# An antibody Fv against an Omp19 domain protein

Our target is an alkaline proteinase inhibitor/outer membrane lipoprotein Omp19 domain-containing protein from Alphaproteobacteria, possibly just one domain of it: MKWAAVMAVAMAISSAASGQTLKLMDLVDPAMLKDIYGAWELQDAKGRKRCRVVLKSESTIGGSQIDVAKDCARTFPVMDEIAAWRLYEGWTIGFADATRKLRIRFSTPDNRYVAEPETDGIFTIVKK

Our starting binder is this antibody Fv: VH: EVKLEESGGGLVQPGRSMKLSCVASGFDFSENAMNWVRQSPEKGLEWIAQILSKDFGYETYYSDSVKGRFTISRDDSKSSVYLQMKNLRSEDMGIYYCTWSGVESSNWGQGTSVTVSS VL: DVVMTQTPLSLPVSLGDQASISCRSSQSFLNRYDLILLHWYLQKPGQSPKLLIHRVSDRASGVPDRFSGSGSGTDFTLKISRVEAEDLGVYFCSQATQLPFTFGGGTKLELK

Predicted starting complex, target first:
């Protein structure tokens, strides 16, 4: 219905993701998780702002442990609040805060991870 | 303004069941984890259960004292969280709060009283 | 389970006094360097707990600057620089870093 489409335009910015509901990647293959563990770099769209994180296998509240470089919050303030990472189907990487709220997700429509939402200018995450 | 309103408490006999409800407003309920916490004179404040948001598959966690007897659930369309309590014991007596915490905030309802007495 | 031990259980004061409340955890929190989810609450009679301090030292919105939190490792402290009548009640520390989430036993701040 046209009214639903118009009303959903404002919701579609946030609800376009609901047509691609995140499903947890549970018990798929531990060997594939090894390709995701390790050092990654957050970057803005131009690659001028950068900071490092380490995606770890150890458990914590809301997923797995993440090490955030000491000065990363100065570059991207939201990173001061990130406490865990989690993997979803389609190899989507989610960053969650300590209250178990998803704050950033990185989807890979091609061969590059793109942030959604783009918070504090974080555009991509790159394996190192 | 965040509001949390619990209901469903009252007097119950040991071994019986009771369901608590909490209606929430003033924040993005469907994106946030929700908790139940109880308070009794003997044990003080005690976390009981947590249910995560849809983005986390509605995963649930329980304290050992209630595991297997209590079930937390939610209905995002009604902005409500529930606690189904089965096989109630005298040690379950207390004031039950539903709670929500963001990074810089923690909001508690007024509580609903559960009295377990024969 | 992380046991949170508060001292003292009762803290009699006069208005204008400085007050200090201790919270000790049974183990150090294994968390990212700046994410120790140790919180302080005040519960006044007939009310639910209200957040005072989150993440060890950060005051919640609307909390006066006479309240301060500090600590690291297993030892955490809440200080009130000048006690006012509205500060009376029971103070709780809590940890939300590890399941199960746990609370201290409380400290009653009361007039002498």
């Amino acid at each position: 219905m046209k009214w639903a489409a118009v009303m959903a335009v404002a919701m579609a910015i946030s609800s376009a993701a609901s047509g691609q509901t995140l499903k947890l990647m549970d018990l798929v293959d531990p060997a594939m998780l090894k390709d995701i563990y390790g050092a990654w770099e957050l970057q803005d769209a131009k690659g001028r702002k950068r900071c490092r994180v380490v995606l770890k296998s150890e458990s914590t509240i809301g997923g797995s442990q993440i090490d955030v470089a000491k000065d990363c919050a100065r570059t991207f303030p939201v990173m001061d609040e990130i406490a865990a990472w989690r993997l979803y189907e389609g190899w989507t990487i989610g960053f969650a805060d300590a209250t178990r709220k998803l704050r950033i997700r990185f989807s890979t429509p091609d061969n590059r991870y793109v942030a959604e939402p783009e918070t504090d200018g974080i555009f991509t995450i790159v394996k190192k | 303004e965040v509001k949390l309103e619990e209901s469903g408490g009252g007097l119950v006999q040991p071994g019986r069941s009771m369901k608590l409800s909490c209606v929430a407003s003033g924040f993005d309920f469907s994106e946030n984890a929700m908790n139940w916490v109880r308070q009794s004179p003997e044990k003080g404040l005690e976390w009981i259960a947590q249910i995560l948001s849809k983005d986390f598959g509605y995963e649930t966690y329980y304290s050992d004292s209630v595991k297997g007897r209590f079930t937390i659930s939610r209905d995002d369309s009604k902005s409500s969280v529930y606690l189904q309590m089965k096989n109630l014991r005298s040690e379950d007596m207390g004031i039950y709060y539903c709670t929500w915490s963001g990074v810089e905030s923690s909001n508690w309802g007024q509580g609903t009283s559960v009295t377990v007495s024969s | 389970d992380v046991v949170m031990t508060q001292t003292p259980l009762s803290l009699p004061v006069s208005l204008g006094d400085q007050a200090s409340i201790s919270c000790r955890s049974s183990q150090s929190f294994l968390n990212r360097y700046d994410l120790i989810l140790l919180h302080w609450y005040l519960q006044k009679p007939g009310q639910s707990p209200k957040l005072l301090i989150h993440r060890v030292s950060d005051r919640a919105s609307g909390v006066p600057d006479r309240f301060s939190g500090s600590g690291s490792g297993t030892d955490f402290t809440l200080k009130i620089s000048r006690v006012e009548a509205e500060d009376l009640g029971v103070y709780f520390c809590s940890q939300a870093t590890q399941l199960p989430f746990t609370f201290g036993g409380g400290t009653k701040l009361e007039l002498k």

The site includes a short helix, M79 to E81, with two acidic residues. Strands supply V68, A83, R86, Y88 and A96, while loops supply I61, G62 and the stretch from A98 to L102, which carries the basic pair R100 and K101.

Binder residues take the prefix H: or L: for the heavy or light chain, and target residues take none. Numbering is sequential along each chain. All structures and binding outcomes here are computational estimates, and none has been measured. We compare each variant with the current lead, the best design so far.

## The heavy chain around R100

We begin with H:F56W/L:Q98N, which is predicted to weaken binding greatly. In the starting design, H:F56 of CDR-H2 nestles among G62, R86, A96, R100, K101 and L102, whereas L:Q98 of CDR-L3 only grazes I61. The variant cannot be placed reliably on the target. We might suspect the well-surrounded phenylalanine, but this pair alone cannot separate the two mutations.

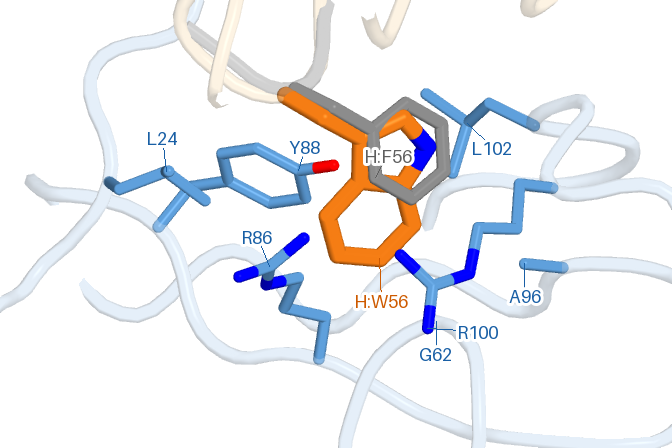
H:F56W is overlaid on the earlier pose near G62, R86, R100 and L102, with the old side chain gray, the new one orange and target residues blue. In every panel, a dashed line is a polar contact in that particular model; the text counts only contacts that most of the models share.

Next, H:A33S is disfavored by the calculation. This CDR-H1 alanine makes only glancing contact with T99, and serine adds a hydroxyl that may need a hydrogen-bond partner. With no dependable model of the new complex, the contacts leave the result unexplained.

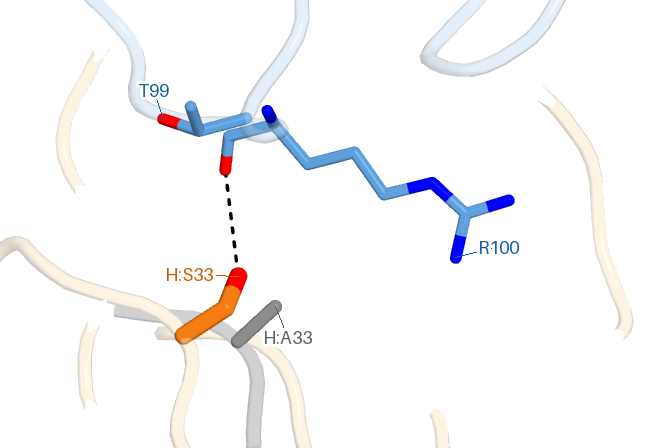
H:A33S is shown beside T99 and R100.

Now take H:F56W alone: predicted affinity falls sharply. Again no reliable pose emerges, so tryptophan is enough to do the damage without the light-chain mutation. Both residues are aromatic, and the likely inference is that a space suited to one ring cannot take the larger indole.

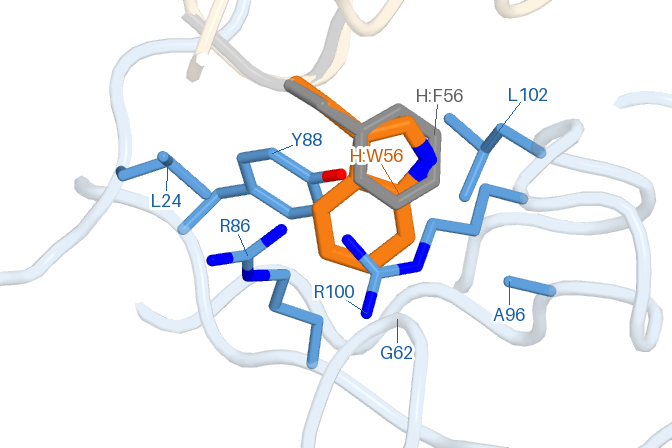
The single mutation H:F56W is overlaid on the earlier pose among R86, Y88, A96, R100 and L102.

## Both chains and the acidic helix

The pair H:L52V/L:R55Y is predicted to be deleterious. In the current lead, H:L52 rests against R100, and L:R55 of CDR-L2 forms a salt bridge with D80. Valine has a shorter reach than leucine, and tyrosine lacks arginine's charge. Either could matter, but the variant's placement is too uncertain to show what is lost.

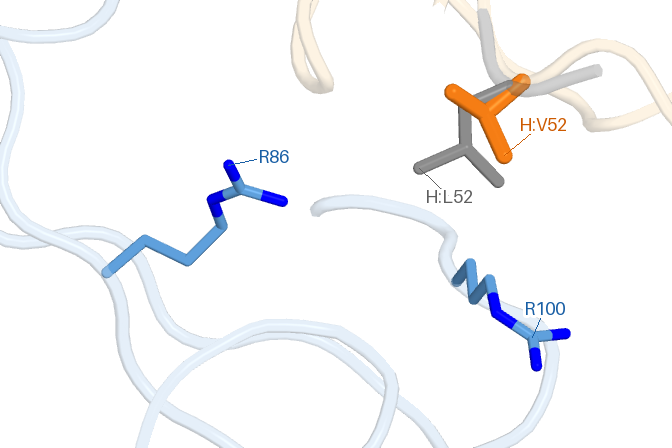
H:L52V appears with R86 and R100.

With L:L35D, predicted affinity falls. This CDR-L1 leucine lies against E81 and A83, and we have no trustworthy pose for its replacement. Aspartate plausibly gives up nonpolar packing while bringing a negative charge toward D80 and E81. The starting design remains the current lead.

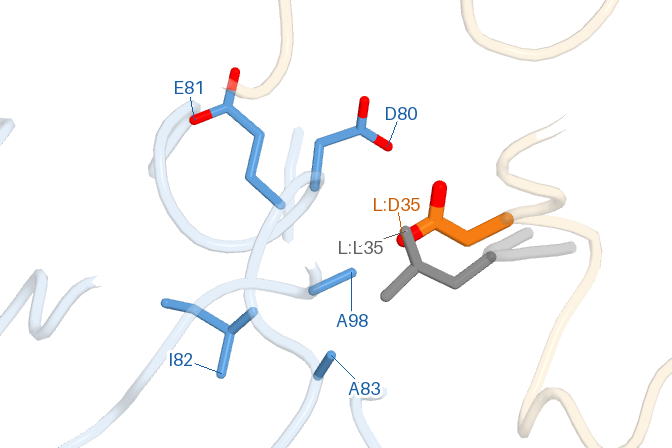
L:L35D is shown with D80, E81, I82 and A83.

## The loop from A98 to L102

H:S101E, in CDR-H3, is predicted to strengthen binding. Serine hardly reaches T99, while the longer glutamate packs against it, and L:L37 gains contact with T99 too. Meanwhile H:V103 loses its contacts with E81 and D97, and H:E104 no longer sits close to the like-charged E81. No new salt bridge appears, so the benefit may come from better packing and less repulsion. We carry this mutation forward.

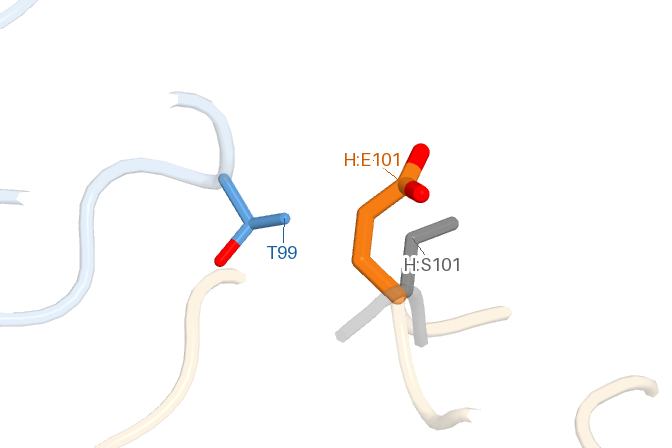
H:S101E is shown next to T99.

On that background, H:D55V is inferior by the score. The CDR-H2 aspartate touches L102 and makes a backbone hydrogen bond to Y88. Valine keeps both and adds contact with L22, so the contacts do not explain the decline. Perhaps the loop prefers aspartate's polarity or shape; an extra hydrophobic contact is no guarantee of improvement.

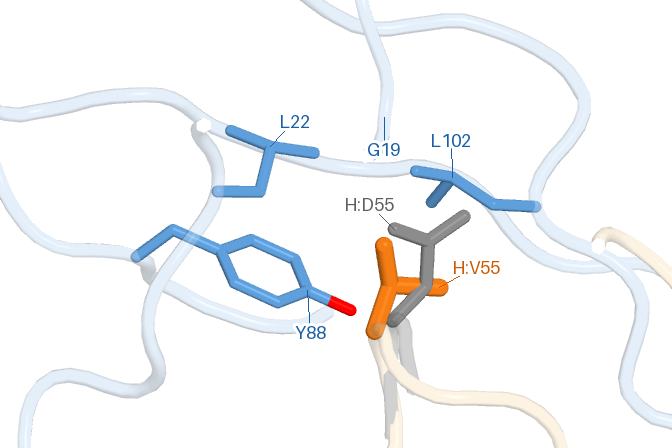
H:D55V appears with L22, Y88 and L102.

H:N32D/L:L37H is strongly disfavored by the calculation. In the current lead, H:N32 just brushes K101, while L:L37 lies across A98 and T99. The variant yields no convincing pose. An aspartate near a lysine looks reasonable, and a polar imidazole may be a poor substitute for leucine's packing surface, but we cannot assign the loss to either mutation.

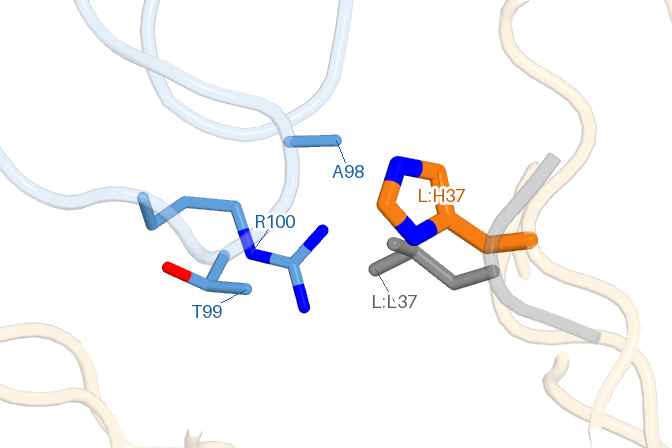
L:L37H is shown alongside A98, T99 and R100.

## CDR-L1 and the edges of the site

L:R32V is predicted to weaken binding. The arginine leans on V68 and hydrogen-bonds to the backbone of I82, whereas valine manages only a faint contact with D67. A short nonpolar side chain has neither arginine's reach nor its hydrogen-bond donors, which probably accounts for the result.

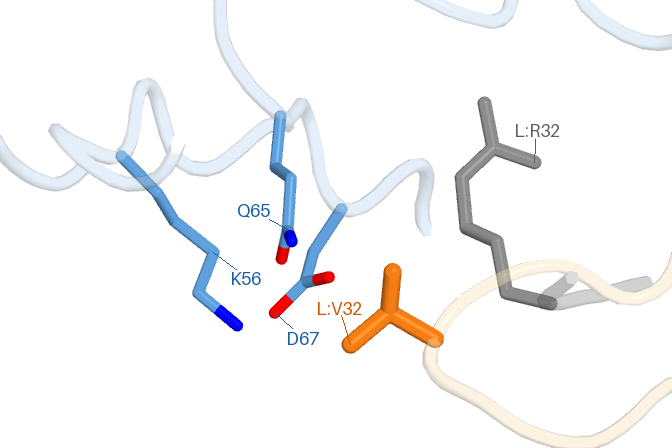
L:R32V is shown near K56, Q65 and D67, with the old binder overlaid on the new pose.

With H:G57D/L:D34S, predicted affinity rises. Position H:57 only skims L24, before and after. L:D34 has no persistent contact in the current lead, though it sat near the like-charged D80 in the starting design. Serine now fits against D80 and hydrogen-bonds to both its side chain and its backbone, and L:L35 gains contact with I82.

Trading a carboxylate for a small hydrogen-bond donor beside an acid is an attractive explanation, although neither mutation is tested alone. Both join the current lead.

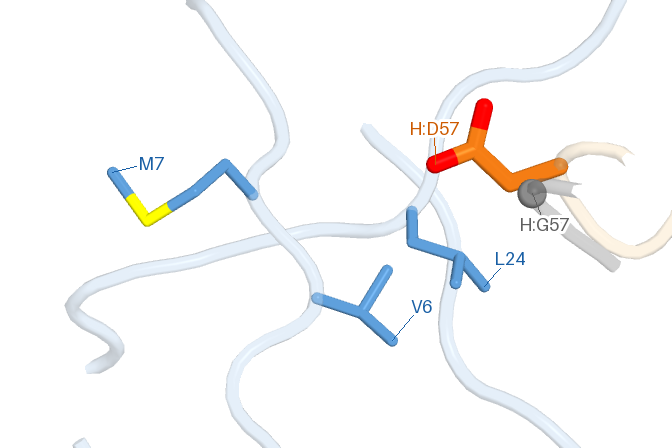
H:G57D appears with V6, M7 and L24.

L:S34T is predicted to be deleterious. Threonine keeps the hydrogen bond to the D80 backbone but loses the side-chain bond and the packing. The binder also shifts: L:R32 leaves V68 and the backbones of M79 and I82 and meets Q65, while L:Y33 gains a hydrogen bond to T60. One added methyl group seems enough to disturb a close fit at the helix.

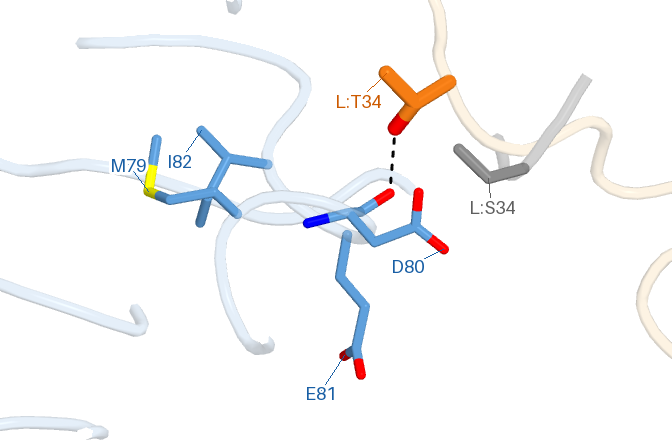
L:S34T is shown with M79, D80, E81 and I82.

The calculation disfavors H:K54R/L:L99D. Arginine at H:54 touches T21 just as lysine does. Aspartate at L:99, in CDR-L3, keeps contact with I61 and adds a salt bridge to R100. But the pose moves, and L:R32 again loses V68 and its bonds to the M79 and I82 backbones. The new ion pair apparently fails to repay what is lost elsewhere, though either mutation could cause the movement.

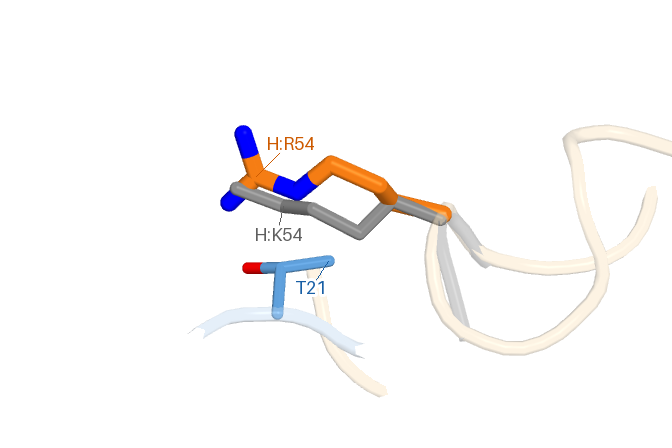
H:K54R is shown beside T21.

L:R32K/L:R55D is predicted to weaken binding severely. In the current lead, L:R32 contacts V68 and hydrogen-bonds to the backbones of M79, D80 and I82, while L:R55 now only grazes E81. Neither replacement holds a stable contact. As the binder moves, L:S34 loses its bonds to D80 and L:L35 loses I82. New contacts of H:E31 with K101, L:Y33 with D67 and L:S34 with A83 do not compensate.

Lysine keeps the charge but may be unable to reproduce arginine's spread of hydrogen bonds, and aspartate may be repelled by the acidic helix. We cannot tell their shares apart.

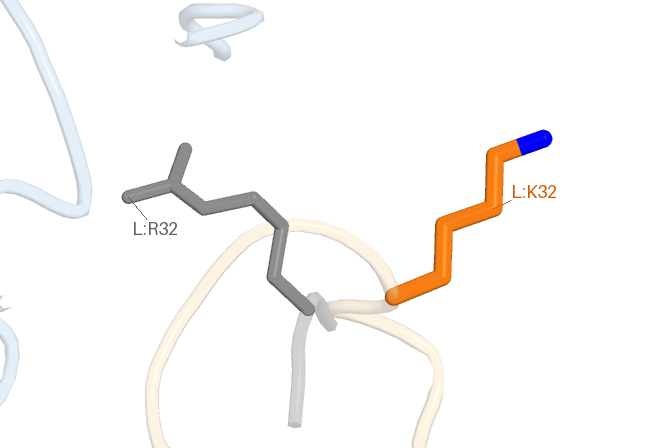
L:R32K is shown with the old binder overlaid on the new pose and no target residue near enough to draw.

## Around K101, T99 and I61

H:N32H, in CDR-H1, is predicted to be beneficial. Where asparagine scarcely meets K101, histidine packs against it, and neighboring H:E31 comes into contact with the same lysine. The ring plausibly offers a broader surface to the lysine's long side chain and helps position the glutamate. This variant becomes the current lead.

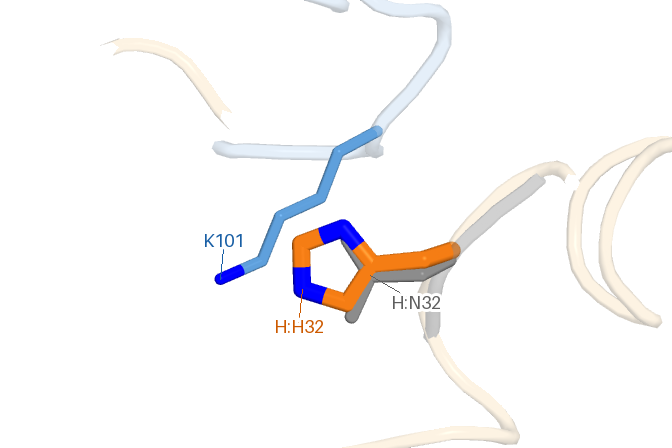
H:N32H appears next to K101.

L:L37I/L:L99V is inferior by the score. Isoleucine at L:37 keeps A98 but loses T99, and valine at L:99 retains only marginal contact with I61. Both replacements stay hydrophobic but branch closer to the backbone, and valine is also shorter. Poorer packing at either position could explain the decline, and we keep both leucines.

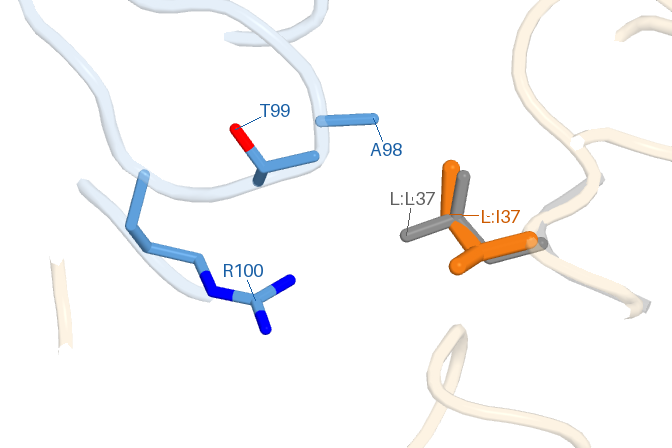
L:L37I is shown with A98, T99 and R100.

## The whole interface

The best design overall carries H:N32H/H:G57D/H:S101E/L:D34S. Its predicted binding is far better than that of the starting design, and its interface is modelled with moderate confidence.

Here is its sequence: VH: EVKLEESGGGLVQPGRSMKLSCVASGFDFSEHAMNWVRQSPEKGLEWIAQILSKDFDYETYYSDSVKGRFTISRDDSKSSVYLQMKNLRSEDMGIYYCTWEGVESSNWGQGTSVTVSS VL: DVVMTQTPLSLPVSLGDQASISCRSSQSFLNRYSLILLHWYLQKPGQSPKLLIHRVSDRASGVPDRFSGSGSGTDFTLKISRVEAEDLGVYFCSQATQLPFTFGGGTKLELK

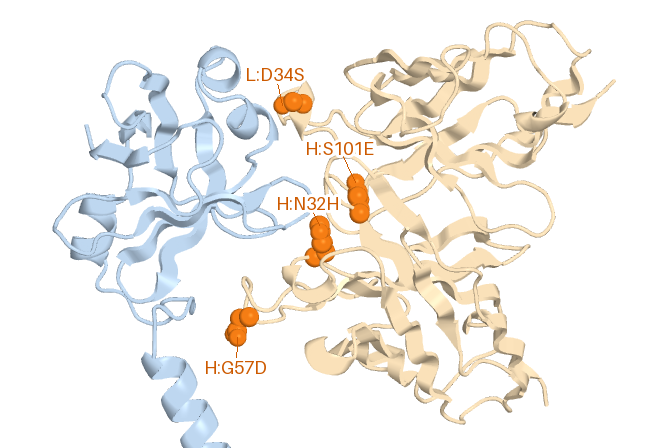
The final complex is shown with the target pale blue, the binder pale orange and the side chains that differ from the start as orange spheres.

So what does this target want? Around the basic loop, the predictions favor phenylalanine at H:56, supported by H:L52 on R100, H:D55 at Y88 and L102, and a salt bridge from H:E59 to R86. They favor side chains that reach the loop: glutamate at H:101 and leucine at L:37 for T99, and histidine at H:32 for K101, where H:E31 forms a salt bridge in the final model.

At the acidic helix, they favor hydrogen-bond donors of the right shape, with arginine at L:32 reaching the target backbone and serine at L:34 engaging D80. Leucine at L:35 supplies packing alongside, while L:L99 and L:F101 cover I61.

The predictions argue against a larger ring at H:56, serine at H:33, valine at H:55 or L:32, threonine at L:34, and acidic side chains facing D80 and E81. They also caution against buying a new contact at the cost of those CDR-L1 makes around the helix.